Q: What are the two sequences?

A: The target is a phasin domain-containing protein from Gammaproteobacteria: MLHSNILRCTINLFGEFDMTNINIEEMNENMNKIGQSAYSAAKALYTMNTNAVEQLFDQQIAMATLGMETMTSQIQLLSSAKGYQAIVDGQADIVSDLSSKTQGIARNTFDILNETKEDATAWAEDVAKEAADNNPMVKAA

The starting design is a 65-residue minibinder: SGPLLLVNEINREVIEDLKEKIEEAEEDEDEDEEEDEAEAAAEKAVVAILEAAVEANEEVIEAAA

Co-folded model of the target and the binder:
């Protein structure tokens, strides 16, 4: 009957190898937990950053679309308006619409950045707390 | 500048906030030294992750330019 794990543990004069083996297993378990926590933290940060980039890209697309629509409206105004006053009135309407929609895009962009900072700050606090709770110095006592 | 630049600026702000916390913790050495050391070490690990992410993002920005 072979107890290879027990036999390896006891060959090293019991207490020394058993204590060394137990310490090594405890250290390995702590290293695995730290490695899993670090990977999970990096993955969460990456996901958070990617989600923010996607939302900001959507705002960039919205701004480009607004720019094209505005240029189209200006061309239509100049090609169909009769007289200087009609051009002035039409241009005022175009600028007002552009201003309103640009403010909406700016607000959305500001909200995305603020939410990203709040999420990254909460992430940093959670990761630091988890790392401190898994500190081998505290657990080894 | 592009969306990734803006997100990287957020990451840098969080890094700076954490570095300020680490400096404050290290200045109060005479109070709760063991707890302060553990917290500072944990916060330095977080800074390392964020700095790696900022550098990776900068490489992507440069490759896209």
């Amino acid at each position: 009957m072979l107890h290879s794990n027990i036999l390896r543990c006891t060959i090293n004069l019991f207490g020394e190898f058993d204590m060394t083996n137990i310490n090594i297993e405890e250290m390995n378990e702590n290293m695995n937990k730290i490695g899993q926590s670090a990977y999970s933290a990096a993955k969460a940060l990456y996901t958070m950053n990617t989600n923010a980039v996607e939302q900001l890209f959507d705002q960039q697309i919205a701004m480009a679309t607004l720019g094209m629509e505005t240029m189209t409206s200006q061309i239509q105004l100049l090609s169909s308006a009769k007289g200087y006053q009609a051009i002035v009135d039409g241009q005022a309407d175009i600028v007002s619409d552009l201003s309103s929609k640009t403010q909406g895009i700016a607000r959305n962009t500001f909200d995305i950045l603020n939410e990203t900072k709040e999420d990254a700050t909460a992430w940093a606090e959670d990761v630091a707390k988890e790392a401190a709770d898994n500190n081998p110095m505290v657990k080894a006592a | 500048s592009g969306p990734l630049l803006l997100v990287n600026e957020i990451n840098r702000e969080v890094i700076e906030d954490l570095k300020e916390k680490i400096e404050e913790a290290e200045e109060d050495e005479d109070e709760d030294e063991e707890e302060d050391e553990a917290e500072a070490a944990a916060e330095k690990a977080v800074v390392a992750i964020l700095e790696a992410a900022v550098e990776a993002n900068e490489e992507v920005i440069e490759a896209a330019a």

Q: What is the site like?

A: It is helical and largely nonpolar. Binder helix 1 lies against target residues including Asn49, Val53, Leu56, Leu113 and Lys117, while helix 2 meets the target's Leu45, Trp123 and Ala128. Every structure and effect here is predicted, and none rests on measurement.

Q: Does p.Ile10Glu improve the binder's affinity?

A: No, predicted affinity drops sharply. Ile10, in binder helix 1, rests against the target's Leu113, Thr116 and Lys117, and the glutamate design has no reliable pose. Burying a charge there probably costs more than the nearby lysine can repay.

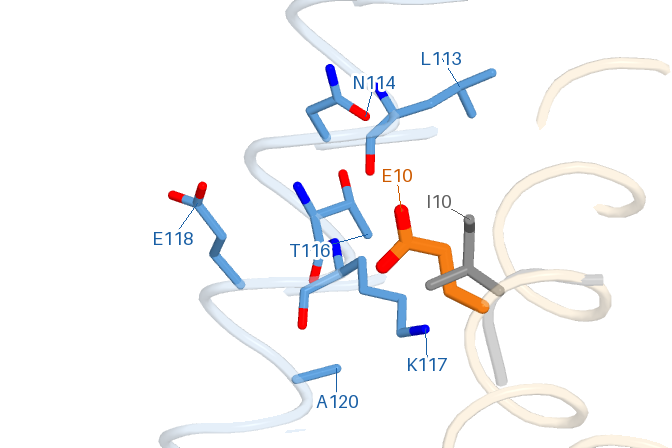
p.Ile10Glu overlaid on the earlier pose near target Leu113, Thr116 and Lys117, with the old side chain gray, the new one orange and target residues blue. These views use one predicted model apiece and draw its polar contacts as dashes; some don't hold up in repeat predictions, and the text doesn't count them.

Q: What does p.Leu4Tyr do to predicted binding?

A: Improvement. Both side chains touch the target's Val53 from early in helix 1. In helix 2, binder Ala53 now meets target Leu45, and binder Asn57 hydrogen-bonds to target Asn49, so the ring may help seat the whole binder. This design becomes the incumbent, the best so far and the base for further substitutions.

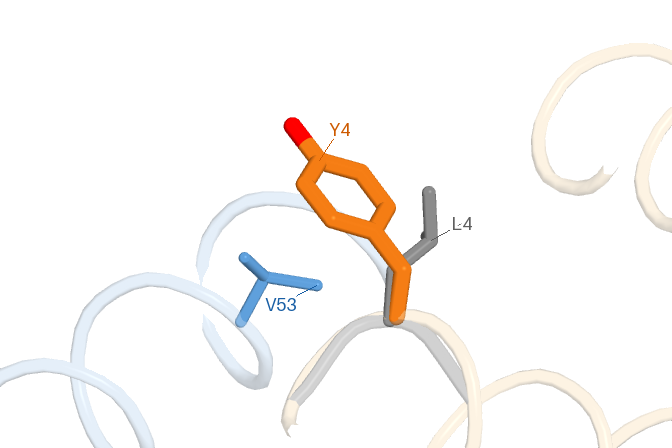
p.Leu4Tyr beside target Val53.

Q: Would p.Val46Asn be a gain or a loss?

A: A large predicted loss. Val46, in binder helix 2, nestles among the target's Trp123, Ala124, Val127 and Ala128. With asparagine the binder adopts another pose, where the new residue touches and hydrogen-bonds to target Thr102. The original greasy patch probably offers an amide too few polar partners.

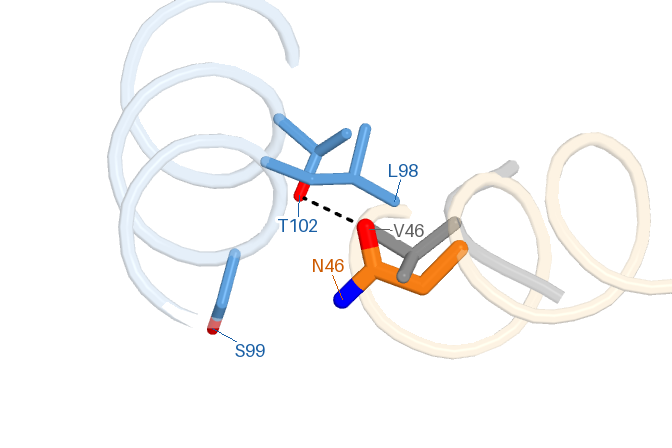
p.Val46Asn near target Leu98, Ser99 and Thr102, with the old binder overlaid on the new pose.

Q: Does p.Tyr4Met help or hurt?

A: It hurts predicted binding. Methionine only grazes the target's Val53, and the contacts that binder Ala53 and Asn57 gain with tyrosine disappear. A flexible chain seems a poor stand-in for that ring.

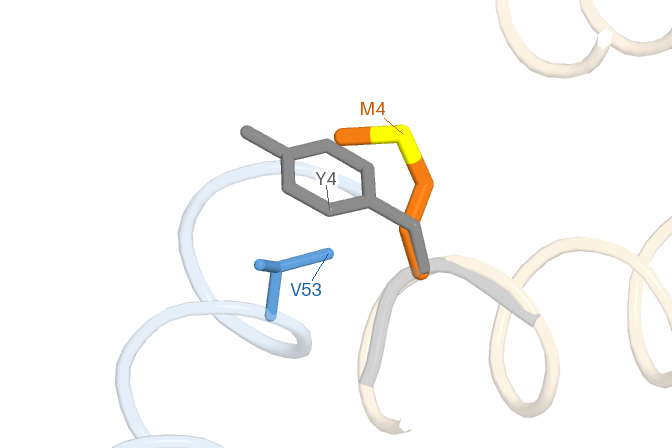
p.Tyr4Met next to target Val53.

Q: Does binding get worse or better with p.Tyr4Leu, p.Glu13Gln, p.Val14Ala and p.Ile49Leu together?

A: Much worse, by prediction, with no dependable pose. In the incumbent, binder Glu13 forms a salt bridge with target Lys117, Val14 leans on that lysine, and Ile49 touches target Ala42 and Trp123. The design gives up that charge pair and the helpful Tyr4, but no single substitution can take the blame.

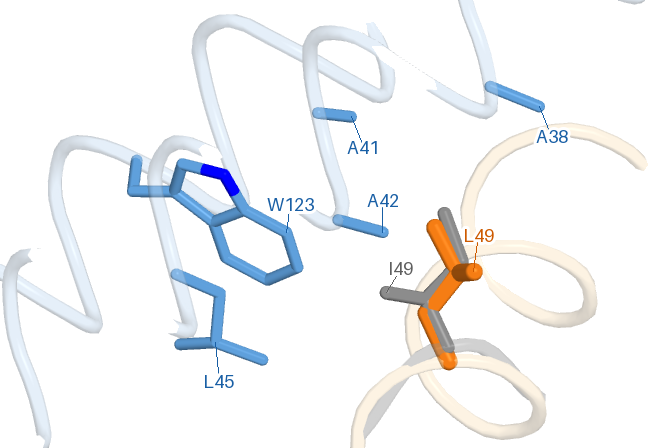
p.Ile49Leu overlaid on the earlier pose near target Ala42, Leu45 and Trp123.

Q: Does p.Asn11Phe raise affinity?

A: Yes, predicted affinity rises greatly. Binder Asn11, in helix 1, hydrogen-bonds to target Asn49, whereas phenylalanine lies against the target's Leu45, Asn49 and Ala120. Binder Leu18 also reaches target Ala124, though Pro3 loses target Gln60 and Val7 loses target Asn49. Filling this mostly nonpolar space appears to be worth more than the hydrogen bond. This is the new incumbent.

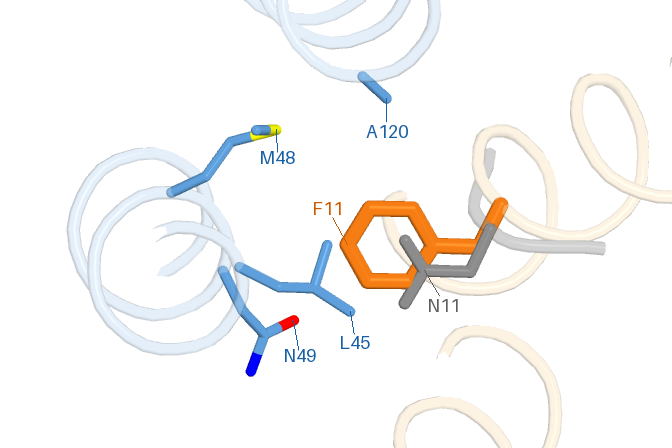
p.Asn11Phe among target Leu45, Met48, Asn49 and Ala120.

Q: What verdict describes the predicted effect of p.Pro3Ala?

A: Decline. Pro3, at the start of binder helix 1, touches the target's Val53, Leu56 and Phe57. Alanine keeps the first two but misses Phe57, suggesting that the proline ring supplies useful surface.

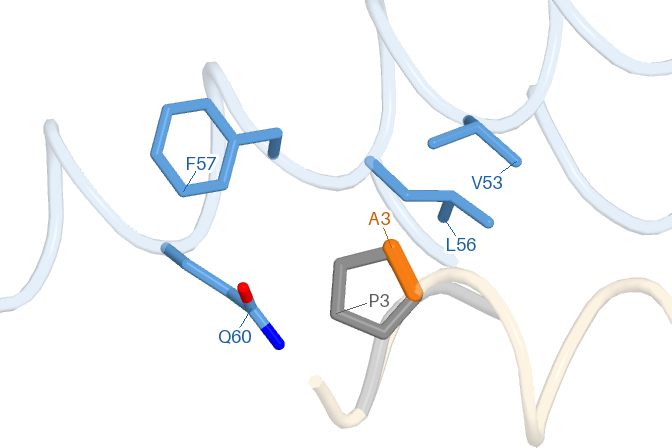
p.Pro3Ala facing target Val53, Leu56, Phe57 and Gln60.

Q: Is combining p.Pro3Asp, p.Phe11Asn, p.Ala42Ile and p.Ile49Tyr a gain or a loss?

A: A heavy predicted loss, and no pose can be trusted. The design puts a charge at binder Pro3's nonpolar contact and removes the valuable Phe11. It also enlarges binder Ala42 and Ile49, which face target Ala128 and Trp123 respectively. Any of these could contribute.

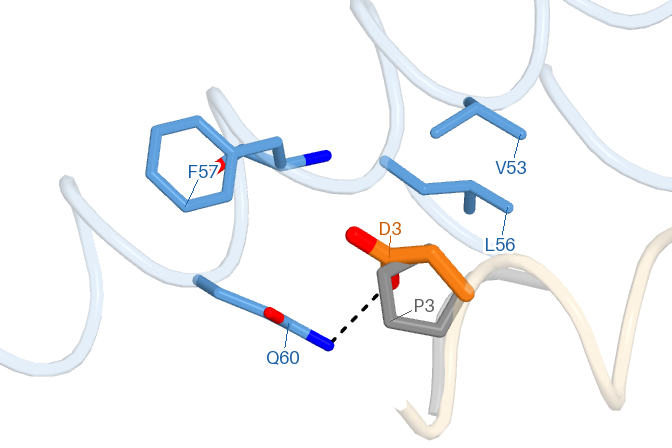
p.Pro3Asp near target Val53, Leu56 and Phe57.

Q: Does p.Ile49Phe help or hurt?

A: Neither, in the prediction. Binder Ile49 touches target Trp123, and phenylalanine keeps that contact while adding the target's Ala38 and Ala41. There seems to be room for a ring, but the extra contacts bring no clear benefit, so isoleucine stays.

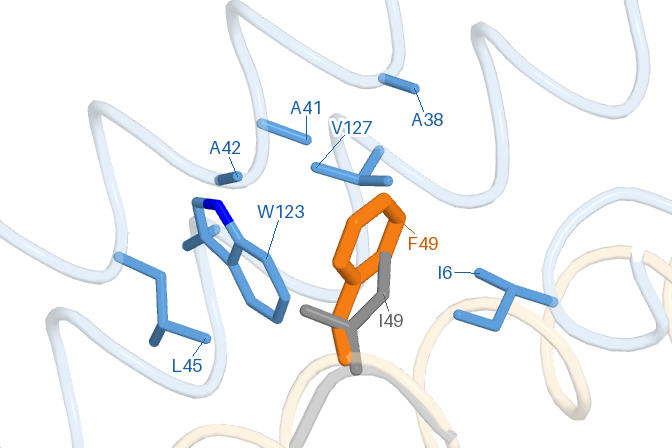
p.Ile49Phe with target Ala38, Ala41 and Trp123.

Q: Is binding worse or better with p.Ala42Gly?

A: Most likely neither, as modelled. Binder Ala42, in helix 2, sits against target Ala128, while glycine merely brushes Ala128 and Ala131. Binder Ala38 picks up target Ala132 and binder Leu18 loses target Ala124, perhaps an even trade. The incumbent stands.

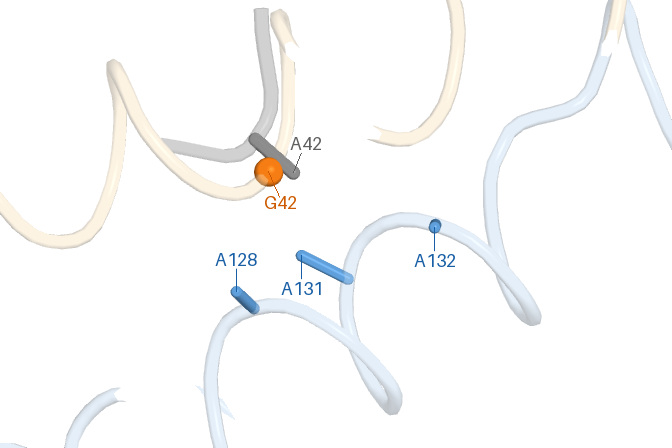
p.Ala42Gly opposite target Ala128, Ala131 and Ala132.

Q: Do p.Glu9Ser, p.Ala42Gly, p.Glu55Ser and p.Ala56Gly together improve affinity?

A: No, predicted affinity is steady. Binder positions 9, 55 and 56 make no lasting target contact before or after, which may explain the tolerance. Gly42 again skims target Ala128 and Ala131, and Leu18 again loses target Ala124. None of these is carried forward.

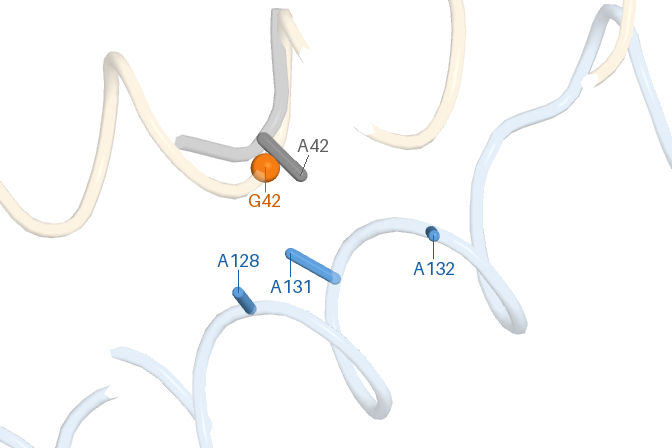
p.Ala42Gly near target Ala128, Ala131 and Ala132.

Q: What is the predicted consequence of p.Ile10Tyr?

A: Decline. Tyrosine keeps the target's Leu113 and Lys117 but loses Thr116. Although binder Val14 gains target Ala120, binder Leu6 parts from target Leu56, and Val7 from target Ala52 and Val53. The bulky ring may lever the start of helix 1 away.

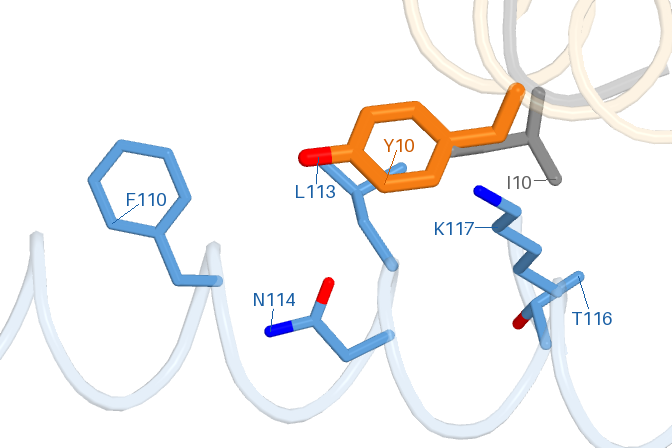
p.Ile10Tyr beside target Leu113, Thr116 and Lys117.

Q: Would p.Ile10Val be a gain or a loss?

A: Neither one, as predicted. Valine is a carbon shorter yet still meets the target's Leu113, Thr116 and Lys117. A compact nonpolar side chain seems sufficient, and the incumbent keeps Ile10.

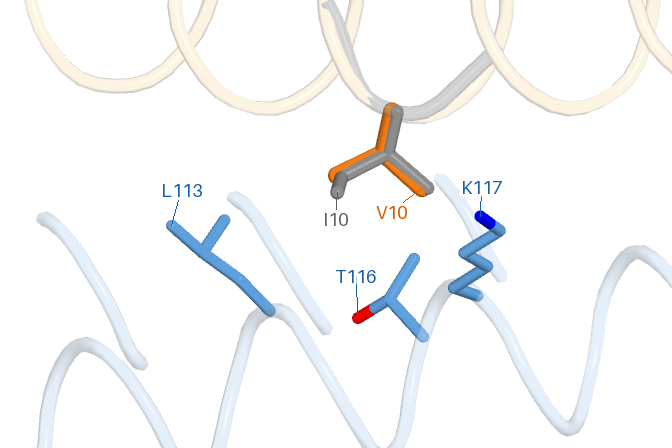
p.Ile10Val against target Leu113, Thr116 and Lys117.

Q: Do p.Pro3His, p.Leu6Ile, p.Val46Ile and p.Asn57Gln together help or hurt?

A: They hurt predicted binding badly, leaving the pose uncertain. All four binder positions touch the target in the incumbent: Pro3 near Phe57, Leu6 at Leu56 and Leu113, Val46 near Trp123, and Asn57 through its hydrogen bond to Asn49. Three substitutions are conservative, but even small shape changes could add up. Their separate effects are unknown.

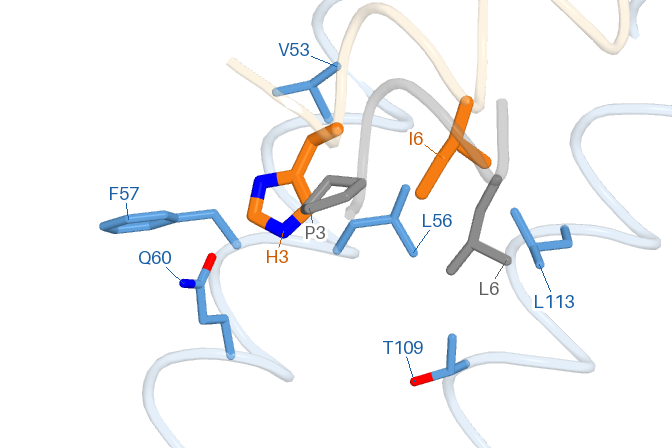
p.Pro3His and p.Leu6Ile near target Leu56, Phe57 and Leu113.

Q: Does binding get worse or better with p.Pro3Ala, p.Leu6Phe, p.Phe11Gly and p.Val14Ala?

A: Far worse is the prediction, with no credible pose. Binder Ala3 is already unfavorable alone, and Gly11 removes the ring lying on target Leu45 and Ala120. Phe6 might crowd target Leu56 and Leu113, while the replaced Val14 has only glancing contacts. The damage cannot be divided among them.

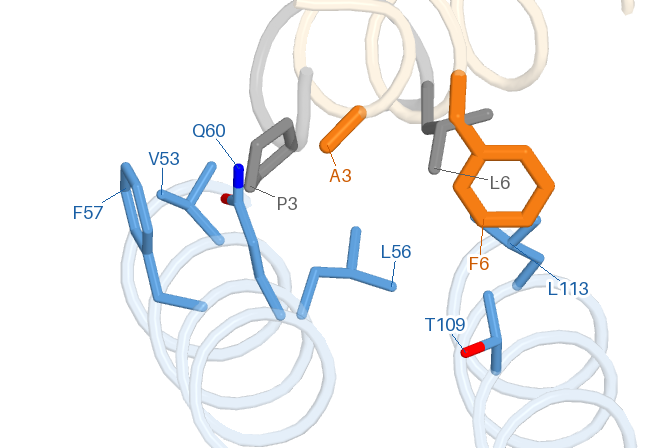
p.Pro3Ala and p.Leu6Phe overlaid on the earlier pose near target Leu56, Phe57 and Leu113.

Q: Does affinity improve with p.Val7Phe, p.Ile10Thr, p.Phe11Tyr and p.Ala53Pro?

A: No, predicted affinity falls steeply, and the binder has no convincing placement. Phe7 adds bulk where binder Val7 meets target Ala52 and Val53, and positions 10 and 11 gain hydroxyls in largely nonpolar surroundings. Proline may also distort helix 2 where binder Ala53 touches target Leu45. These are possible causes, and none is isolated.

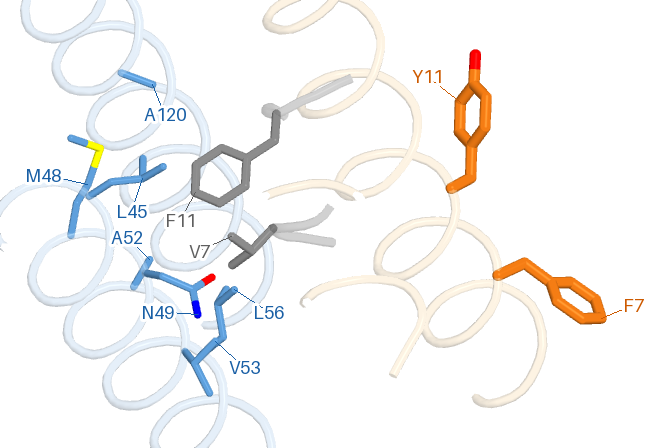
p.Phe11Tyr and p.Val7Phe overlaid on the earlier pose near target Leu45, Asn49, Ala52 and Val53.

Q: What is the prediction for p.Tyr4Trp?

A: Decline. Tryptophan touches the target's Val53 just as tyrosine does, so the contacts do not explain the drop. Being aromatic is apparently not enough at binder position 4.

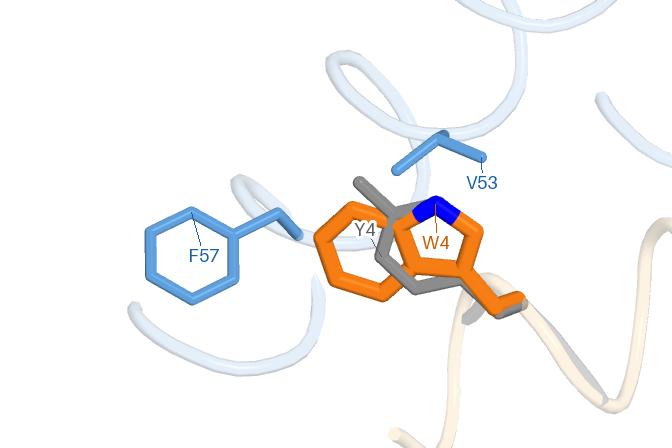
p.Tyr4Trp beside target Val53 and Phe57.

Q: Would p.Glu39Leu, p.Ala41Asp, p.Ala42Gly and p.Glu43Tyr together be a gain or a loss?

A: A predicted gain, and this design becomes the incumbent. In helix 2, binder Glu39 and Ala41 have no lasting target contact, and Glu43 only grazes target Ala128. Now Leu39 lies on the target's Ala128, Lys129 and Ala132, while Tyr43 touches Ala128 and Glu125 and hydrogen-bonds to the latter. Asp41 brushes target Asn135, and Gly42 loosens the contact with Ala128. Binder Lys21 gains a salt bridge to target Glu125, and binder Ala38 meets target Ala132.

Gly42 alone is neutral, so the added surface of Leu39 and Tyr43 is a plausible explanation, though neither is tested separately.

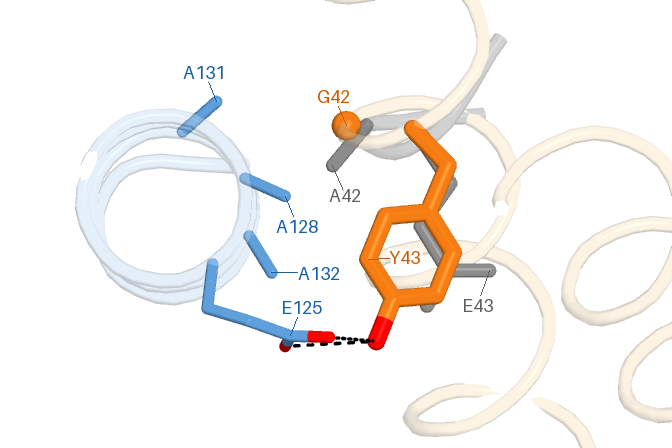
p.Ala42Gly and p.Glu43Tyr with target Glu125, Ala128, Ala131 and Ala132.

Q: Does p.Ile10Leu help or hurt?

A: Neither, by prediction. Leucine meets the same target residues, Leu113, Thr116 and Lys117. As with valine, the exact shape of a modest aliphatic side chain seems to matter little, and Ile10 stays.

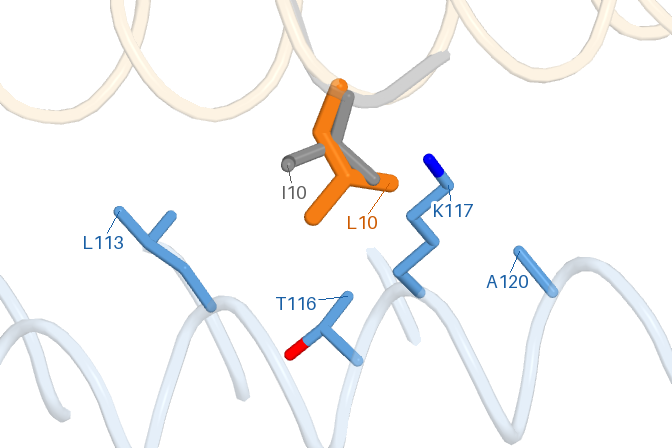
p.Ile10Leu near target Leu113, Thr116, Lys117 and Ala120.

Q: Which design is best overall?

A: The one carrying p.Leu4Tyr, p.Asn11Phe, p.Glu39Leu, p.Ala41Asp, p.Ala42Gly and p.Glu43Tyr. It is predicted to bind far better than the start, with a confidently modelled interface. Its sequence is: SGPYLLVNEIFREVIEDLKEKIEEAEEDEDEDEEEDEALADGYKAVVAILEAAVEANEEVIEAAA

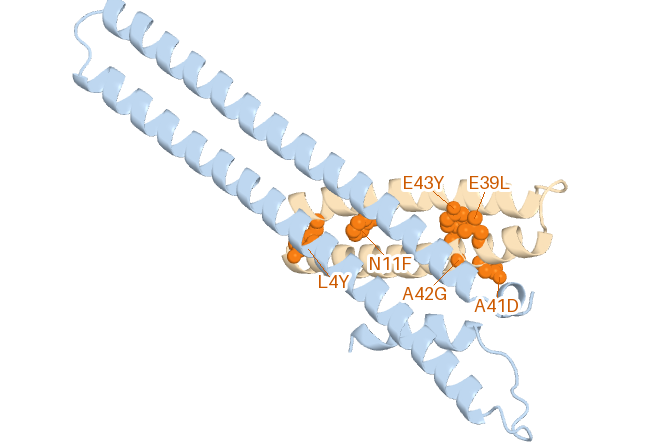
The whole final complex, with the target pale blue, the binder pale orange and side chains that differ from the start as orange spheres.

Q: What does this target want from a binder?

A: The predictions favor a broad nonpolar face on two helices. On binder helix 1, they favor proline at 3, tyrosine at 4, a modest aliphatic residue at 10 and, most clearly, phenylalanine at 11 against target Leu45 and Ala120. On helix 2, they favor valine at 46 beside target Trp123, accept isoleucine or phenylalanine at 49, and accept alanine or glycine at 42. Leu39 and Tyr43 extend the face, with support only as part of a group.

Binder Leu6, Val7 and Leu50 add packing, and polar links join binder Glu13 to target Lys117, Lys21 to Glu125, and Asn57 to Asn49, though their individual worth is untested. The predictions argue against glutamate or tyrosine at binder position 10, asparagine at 46, alanine at 3, methionine or tryptophan at 4, and changing several established contacts at once.